# Mutations of a nanobody against a Mucor CSN8/PSMD8/EIF3K domain-containing protein

The starting design is a 118-residue nanobody (VHH) that sits against a largely helical surface of a CSN8/PSMD8/EIF3K domain-containing protein from Mucor, using all three CDRs and part of its framework. All structures and outcomes described here come from computation, and none has been measured.

Target sequence: MQKRVKFKSFAYMATEFSVKDYTSANVYYTTLNIVFECCYNENLIKATQRITCLDTNTHEYRFVKQLTKAISSENSLLFFQLYHHNPYPAFRSVMDHYTDRIRIQAIARMRKAYLSASISWVGKWLDITHDNNAVLSELNRLVKPSCIKNVDYERQLVYFSKR

Starting nanobody: QVQLVESGGGLVQAGGSLRLSCVVSGSISSNHLMGWYRQAPGKQRELVAAITSVGRASYVDSVKGRFTISKDNAKKTVYLQMNSLKPEDTADYFCNLLDFDSPGGNVWGQGTQVTVSS

This is the structural model for those sequences.
Amino acid sequence: MQKRVKFKSFAYMATEFSVKDYTSANVYYTTLNIVFECCYNENLIKATQRITCLDTNTHEYRFVKQLTKAISSENSLLFFQLYHHNPYPAFRSVMDHYTDRIRIQAIARMRKAYLSASISWVGKWLDITHDNNAVLSELNRLVKPSCIKNVDYERQLVYFSKR
Amino acid sequence: QVQLVESGGGLVQAGGSLRLSCVVSGSISSNHLMGWYRQAPGKQRELVAAITSVGRASYVDSVKGRFTISKDNAKKTVYLQMNSLKPEDTADYFCNLLDFDSPGGNVWGQGTQVTVSS
């Protein structure tokens, strides 16, 4: 299946700088567009502009506000919490386009903070629980081999290269 | 009660520079996004630049390379350095705070006028 989400005219329909339209269908498409800007286009500017112009108190709106928080703060834990408890399958499908980016950011932050970490701790930040081999496989896929110094299999630790 | 006070606007010739300041008073969370918006007469308010709580800046294409957003956490101040100003930059400039951890966390300043003469 192609990665590009098919948004005929509706995702980019003429969105005005207006805060008055909050019908159920309008809320859904407006918030889906924000998810798209955050995760597919990676355009926090556009996402933020739409959030600050639309001040509605719906669970969809609260979700995209928290999603924007997670992405702007590079918070992988919050991102995956939202991923697993999102209001619609379409939102999760768009968020799938960002999972590698948020994981790479999390690994970069761990490399700055730690000389080593347990494999399960790394897995927590990558949303891979109870499968240390899957964590190692994902590390190998997402970062260059030079980023990882070695793995201590007896202690279940990953050692990071500092450069 | 969070309040935003902008300053630094004025009249400047094309090609000139201005530095806008936005001072935040009150208590804000560490999870916020601050931005500068502008509104020209008869036009809708548009986001110009934003800065995250970790200091990452983003810009609209029309100001990239000319404008710089920055923050001083100790002074609770956000700046917009505007260089190579053009007449089309003429607008009211507004500071915005989006506090992700507060239900009423979308706060606007009163604005500061920037006029760029040709």
């Amino acid at each position: 299946m192609q990665k590009r989400v098919k948004f005929k005219s509706f995702a980019y329909m003429a969105t005005e700088f207006s805060v008055k339209d909050y019908t159920s269908a309008n809320v859904y498409y407006t918030t889906l567009n924000i998810v798209f800007e955050c995760c597919y286009n990676e355009n926090l500017i556009k996402a933020t502009q739409r959030i600050t112009c639309l001040d509605t108190n719906t669970h969809e709106y609260r979700f995209v506000k928290q999603l924007t928080k997670a992405i702007s703060s590079e918070n992988s834990l919050l991102f995956f919490q939202l991923y697993h408890h999102n209001p619609y399958p379409a939102f999760r499908s768009v968020m799938d386009h960002y999972t590698d980016r948020i994981r790479i950011q999390a690994i970069a932050r761990m490399r700055k903070a730690y000389l080593s970490a347990s494999i399960s701790w790394v897995g927590k930040w990558l949303d891979i629980t109870h499968d240390n081999n899957a964590v190692l496989s994902e590390l190998n896929r997402l970062v260059k081999p030079s980023c990882i110094k070695n793995v201590d299999y007896e202690r279940q630790l990953v050692y990071f290269s500092k450069r | 009660q969070v309040q935003l006070v902008e300053s630094g606007g004025g009249l400047v010739q094309a090609g000139g520079s201005l530095r806008l300041s936005c001072v935040v008073s009150g208590s804000i969370s560490s999870n916020h996004l601050m931005g500068w918006y502008r509104q020209a007469p008869g036009k809708q308010r548009e986001l110009v630049a934003a800065i995250t709580s970790v200091g990452r800046a983003s810009y609209v294409d029309s100001v990239k390379g000319r404008f710089t957003i920055s923050k001083d956490n100790a002074k609770k101040t956000v700046y917009l350095q505007m260089n190579s100003l053009k007449p089309e930059d003429t607008a009211d400039y507004f500071c915005n705070l989006l506090d992700f951890d507060s239900p009423g966390g979308n706060v606007w300043g009163q604005g500061t006028q920037v006029t760029v003469s040709s």

Numbering is sequential along each chain and follows no antibody scheme.

Target residues I45 to T52 form one side of the site. Framework L47 lies on target I45, T48 and Q49, and framework Y37 hydrogen-bonds to target T52. The nanobody's L33, S58, L98 and N106 also meet this stretch.

On the other side, CDR3 residue F100 rests on target K65, T68 and K69, while D101 forms a salt bridge with K69. The nanobody's N31 also touches K69, and its own T52 and R56 meet target S72.

Each round mutates the template, meaning the best design so far, and is compared with it. Mutations are always in the nanobody.

## Round 1: F100A

The predicted affinity of the F100A variant comes out behind the template's. In CDR3, F100 lies against target K65, T68 and K69, and its backbone hydrogen-bonds to Q66. Alanine gives no reliable pose, so its contacts are unknown. The ring probably matters because it covers the threonine and the hydrocarbon stems of the lysines, which a methyl group cannot do.

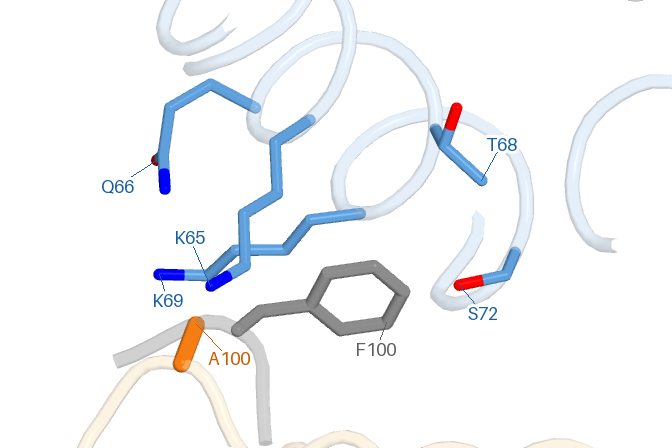
F100A overlaid on the template's pose near target K65, Q66, T68, K69 and S72, with the old side chain gray, the new one orange and target residues blue. Each close-up shows one of several predicted models, with close polar atoms joined by dashes; the text counts only contacts that most of the models share.

## Round 2: D101K

Where D101K is made, predicted affinity drops sharply. The mutation replaces the CDR3 partner of target K69 with another positive charge, and the model finds no dependable pose. Loss of the salt bridge, perhaps compounded by repulsion, is the likely cause.

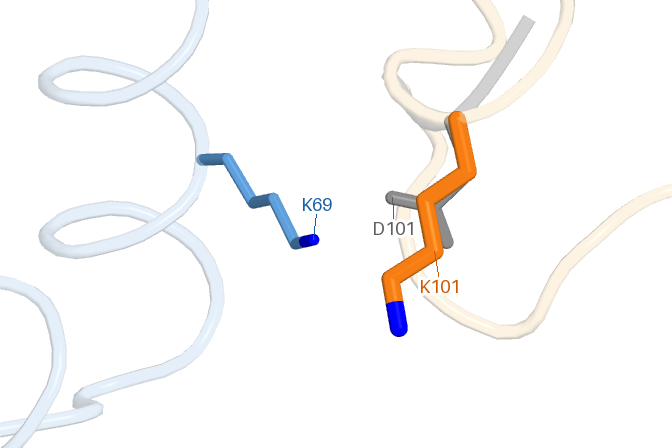
D101K overlaid on the template's pose beside target K69.

## Round 3: S58T+D101A

Binding is evaluated for S58T+D101A, and the pair is predicted to hurt it badly. Threonine adds a methyl group where CDR2 meets target I45, while alanine removes the charge that pairs with K69. The pose is again uncertain. Losing the salt bridge would fit round 2, but the two effects cannot be separated.

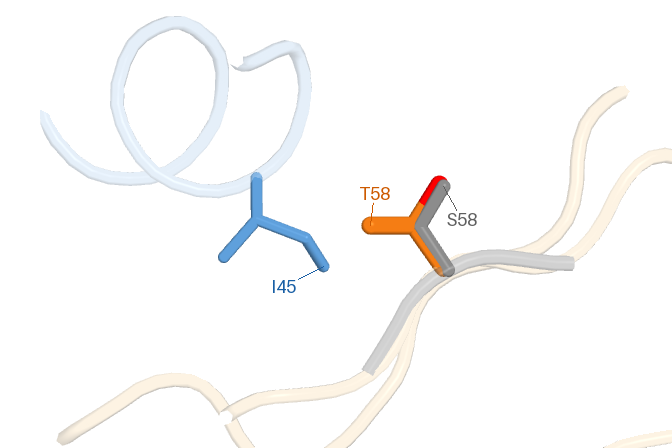
S58T overlaid on the template's pose beside target I45.

## Round 4: L33I

The modelled interface after L33I is plausibly much more stable. Leucine at this CDR1 position contacts target T48. Isoleucine keeps that contact and adds S72, although nanobody N106 stops packing against target T52. Branching closer to the backbone may let the same hydrophobic volume fit better between the two sides of the site. L33I enters the template.

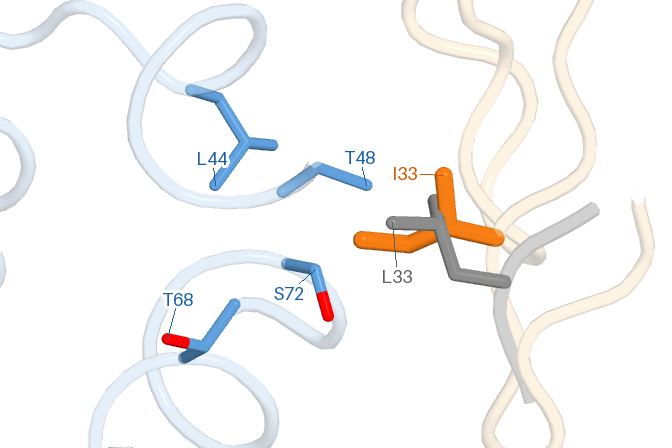
L33I with target L44, T48, T68 and S72.

## Round 5: L98Y

Set against the template, the L98Y variant comes out about even in predicted affinity. In CDR3, leucine contacts target I51 and T52, whereas tyrosine contacts T48 and T52.

Nearby, nanobody A50 gains target I45, and F100 gains T48 and S72. However, I33 and L47 lose T48, and Y37 loses its hydrogen bond to target T52. These changes appear to cancel, and the template keeps L98.

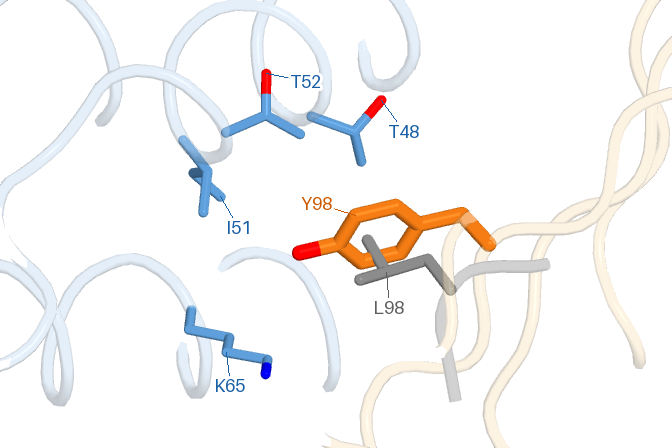
L98Y with target T48, I51, T52 and K65.

## Round 6: I33Y

With I33Y, predicted affinity slips. Tyrosine still touches target T48 and S72, but the nanobody shifts. Its Y37 gains target Q49, and its L98 and D99 reach K65. In exchange, the hydrogen bonds from Y37 to target T52 and from the L47 backbone to Q49 disappear, as does the L47 contact with T48. The ring seems too bulky for a space that suits isoleucine, and I33 stays.

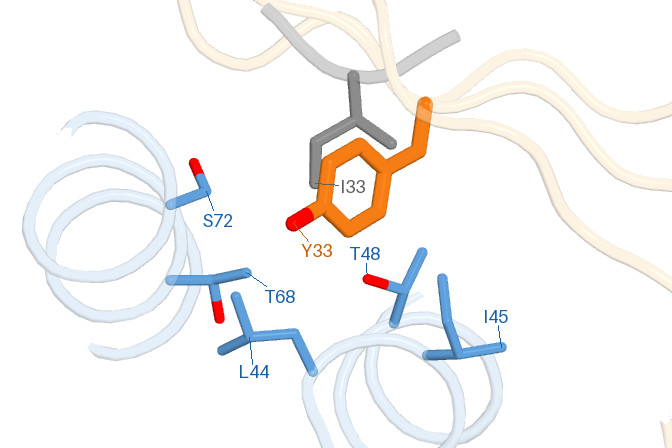
I33Y with target L44, I45, T48, T68 and S72.

## Round 7: S58N

Evaluation of S58N predicts that it helps binding. Serine at this CDR2 position touches target I45, and the longer asparagine reaches L44 as well. Although asparagine is polar, the benefit probably comes from covering more of this hydrophobic patch, since no new hydrogen bond appears. S58N joins L33I in the template.

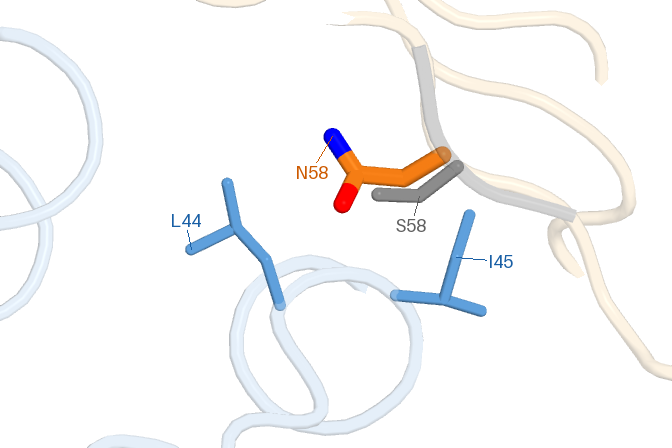
S58N with target L44 and I45.

## Round 8: Y59W

After Y59W, the computed interface is plausibly much less stable. This CDR2 tyrosine only grazes target I45, and tryptophan makes no persistent target contact. Nanobody Y37 gains target Q49 but loses its hydrogen bond to T52. The template's hydrogen bond from N31 to target S73 also goes, along with the L47 contact with T48. The larger ring may disturb how the nanobody seats, and it is not kept.

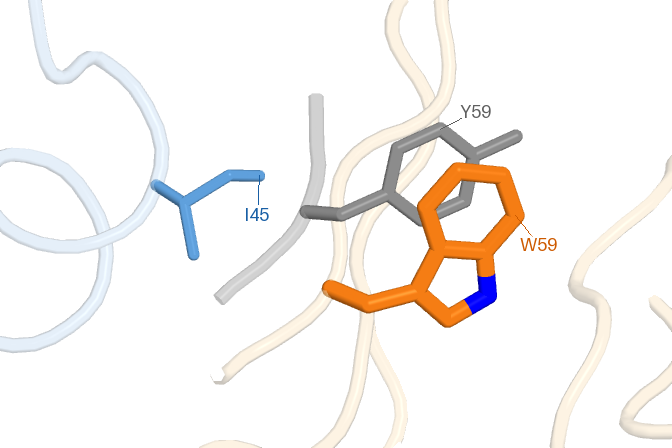
Y59W with target I45.

## Round 9: S53D

In predicted affinity, the S53D variant falls far behind the template. Serine in CDR2 only brushes target S73, while aspartate packs against it and forms a hydrogen bond. Nanobody I33 gains target L44 as N58 loses it.

The contacts alone do not explain so large a loss. A carboxylate may be costly to strip of water here, or may be repelled by nearby target E74. S53 stays.

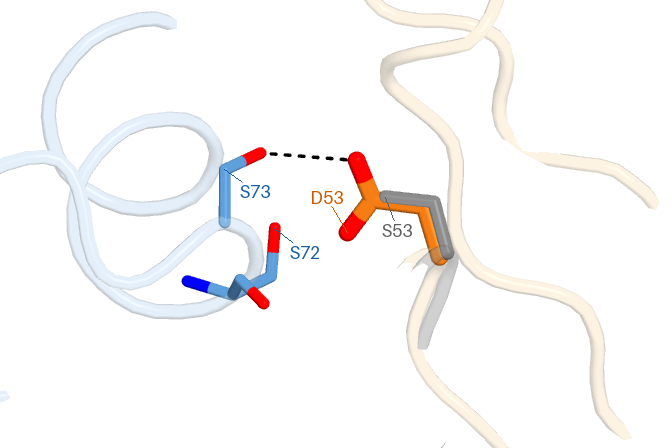
S53D with target S72 and S73.

## Round 10: R56M

Where R56M is made, expected affinity falls steeply. In the current template, this CDR2 arginine forms a salt bridge with target E74. Methionine is long but uncharged and holds no lasting target contact. The N31 hydrogen bond to target S73 and the N58 contact with L44 also go, while L98 gains target T52. The charge pair probably anchors this edge of the interface, and R56 is retained.

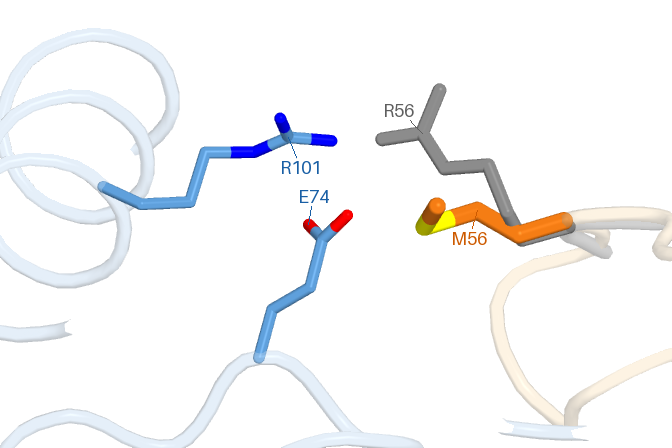
R56M with target E74 and R101.

## Round 11: S53E

When binding is evaluated for S53E, the prediction is that it suffers greatly. Glutamate packs against target S73 without the hydrogen bond that aspartate makes. Nanobody N31 loses its own bond to S73, and L47 loses both T48 and its backbone bond to Q49. New contacts from Y37 to target Q49 and from N106 to target T52 do not make up for this. The two acids together suggest that position 53 tolerates negative charge or added bulk poorly.

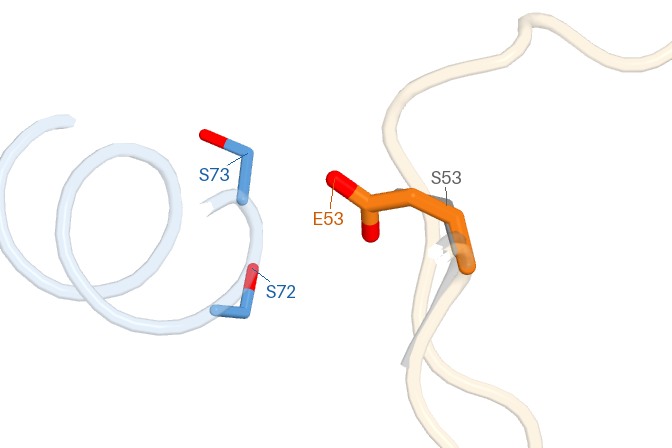
S53E with target S72 and S73.

## Round 12: N31Y

The modelled interface with N31Y is plausibly about as stable as before. This CDR1 asparagine rests on target K69 and hydrogen-bonds to S73, whereas tyrosine packs against both without the bond. The bond may be worth little, or the ring may compensate for it. The template keeps N31.

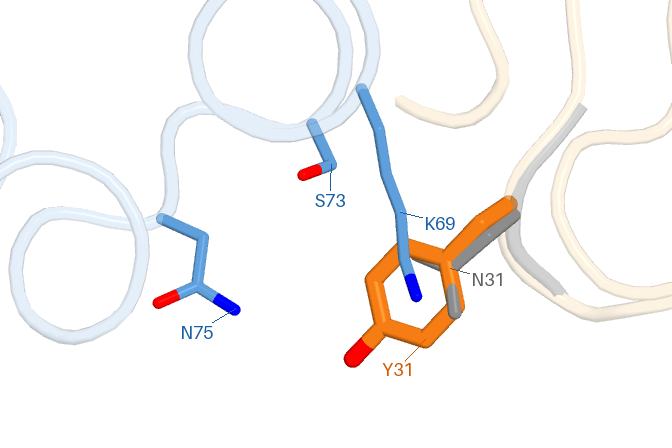
N31Y with target K69, S73 and N75.

## Round 13: H32Y+V54I

The predicted affinity of the H32Y+V54I variant comes out ahead of the template's. Neither histidine nor tyrosine at CDR1 position 32 holds a consistent target contact. In CDR2, isoleucine contacts target S73 and E74, as valine does. Elsewhere, I33 gains target L44 and L98 gains target T52, while N31 loses its bond to S73.

Isoleucine may pack more fully, or tyrosine may support the CDR1 loop, but neither is tested alone. Both mutations enter the template.

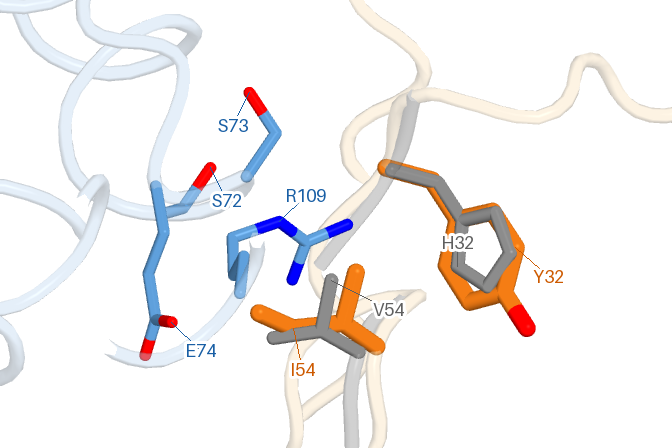
V54I and H32Y with target S72, S73, E74 and R109.

## Round 14: Y59F

With Y59F, predicted affinity is essentially preserved. Phenylalanine makes the same marginal contact with target I45 as tyrosine. The hydroxyl thus seems dispensable, and the result with tryptophan more likely reflects ring size or shape. Y59 remains in the template.

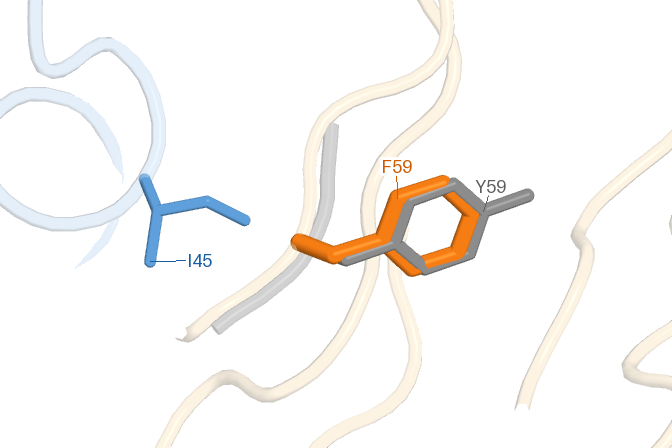
Y59F with target I45.

## Round 15: F100S

Binding is evaluated for F100S, which is predicted to weaken it severely. Small, polar serine replaces the ring that covers target K65, T68 and K69, and no trustworthy pose emerges. As with alanine, the result suggests that this surface needs a large nonpolar side chain. F100 stays.

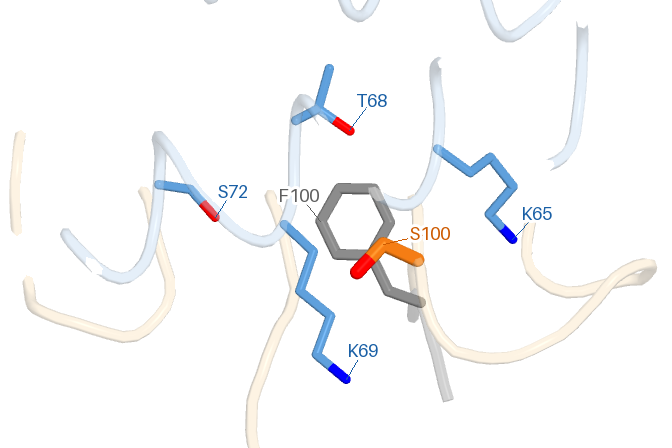
F100S overlaid on the template's pose near target K65, T68, K69 and S72.

## Round 16: N31A

The computed interface after N31A is plausibly about as stable as the template's. Alanine keeps the contact with target K69, and nanobody W108 takes over from L98 in touching target T52. Asparagine no longer bonds to S73 in this template, so there is apparently little to lose. N31 is kept.

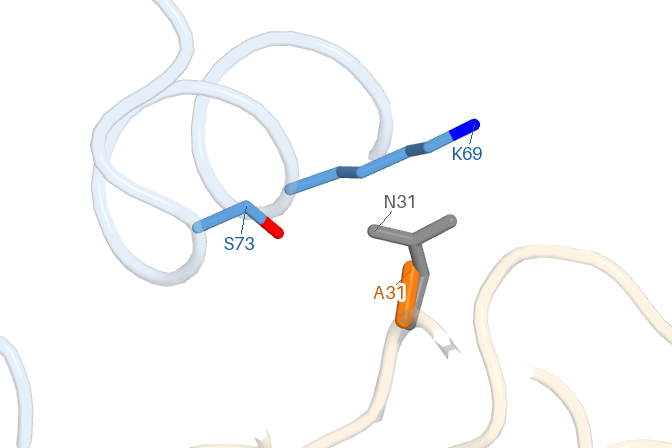
N31A with target K69 and S73.

## The final design

The best design is the round 13 template, H32Y+L33I+V54I+S58N. Its predicted binding is far better than that of the starting nanobody, and its interface is modelled with confidence.

Final nanobody: QVQLVESGGGLVQAGGSLRLSCVVSGSISSNYIMGWYRQAPGKQRELVAAITSIGRANYVDSVKGRFTISKDNAKKTVYLQMNSLKPEDTADYFCNLLDFDSPGGNVWGQGTQVTVSS

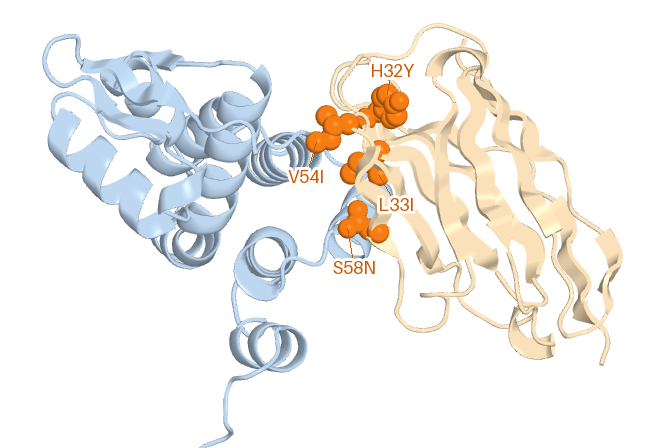
The final complex, with the target pale blue, the nanobody pale orange and side chains that differ from the start shown as orange spheres.

## What the predictions favor against this target

The predictions favor a large nonpolar side chain, here F100, over target K65, T68 and K69. They also favor complementary charges, with D101 facing target K69 and R56 facing target E74.

Position 33 does best with compact, branched isoleucine, which contacts target L44, T48 and S72. Asparagine at 58 extends coverage of target L44 and I45, and Y32 with I54 is favored as a pair. Framework Y37 and L47 are never mutated, but several poorer variants lose their contacts with target T48, Q49 or T52, so these appear worth preserving.

There is latitude for alanine or tyrosine at 31, phenylalanine at 59 and tyrosine at 98. The predictions disfavor small residues at 100, loss or reversal of the paired charges, tyrosine at 33, tryptophan at 59 and acids at 53, even when the acid adds a hydrogen bond.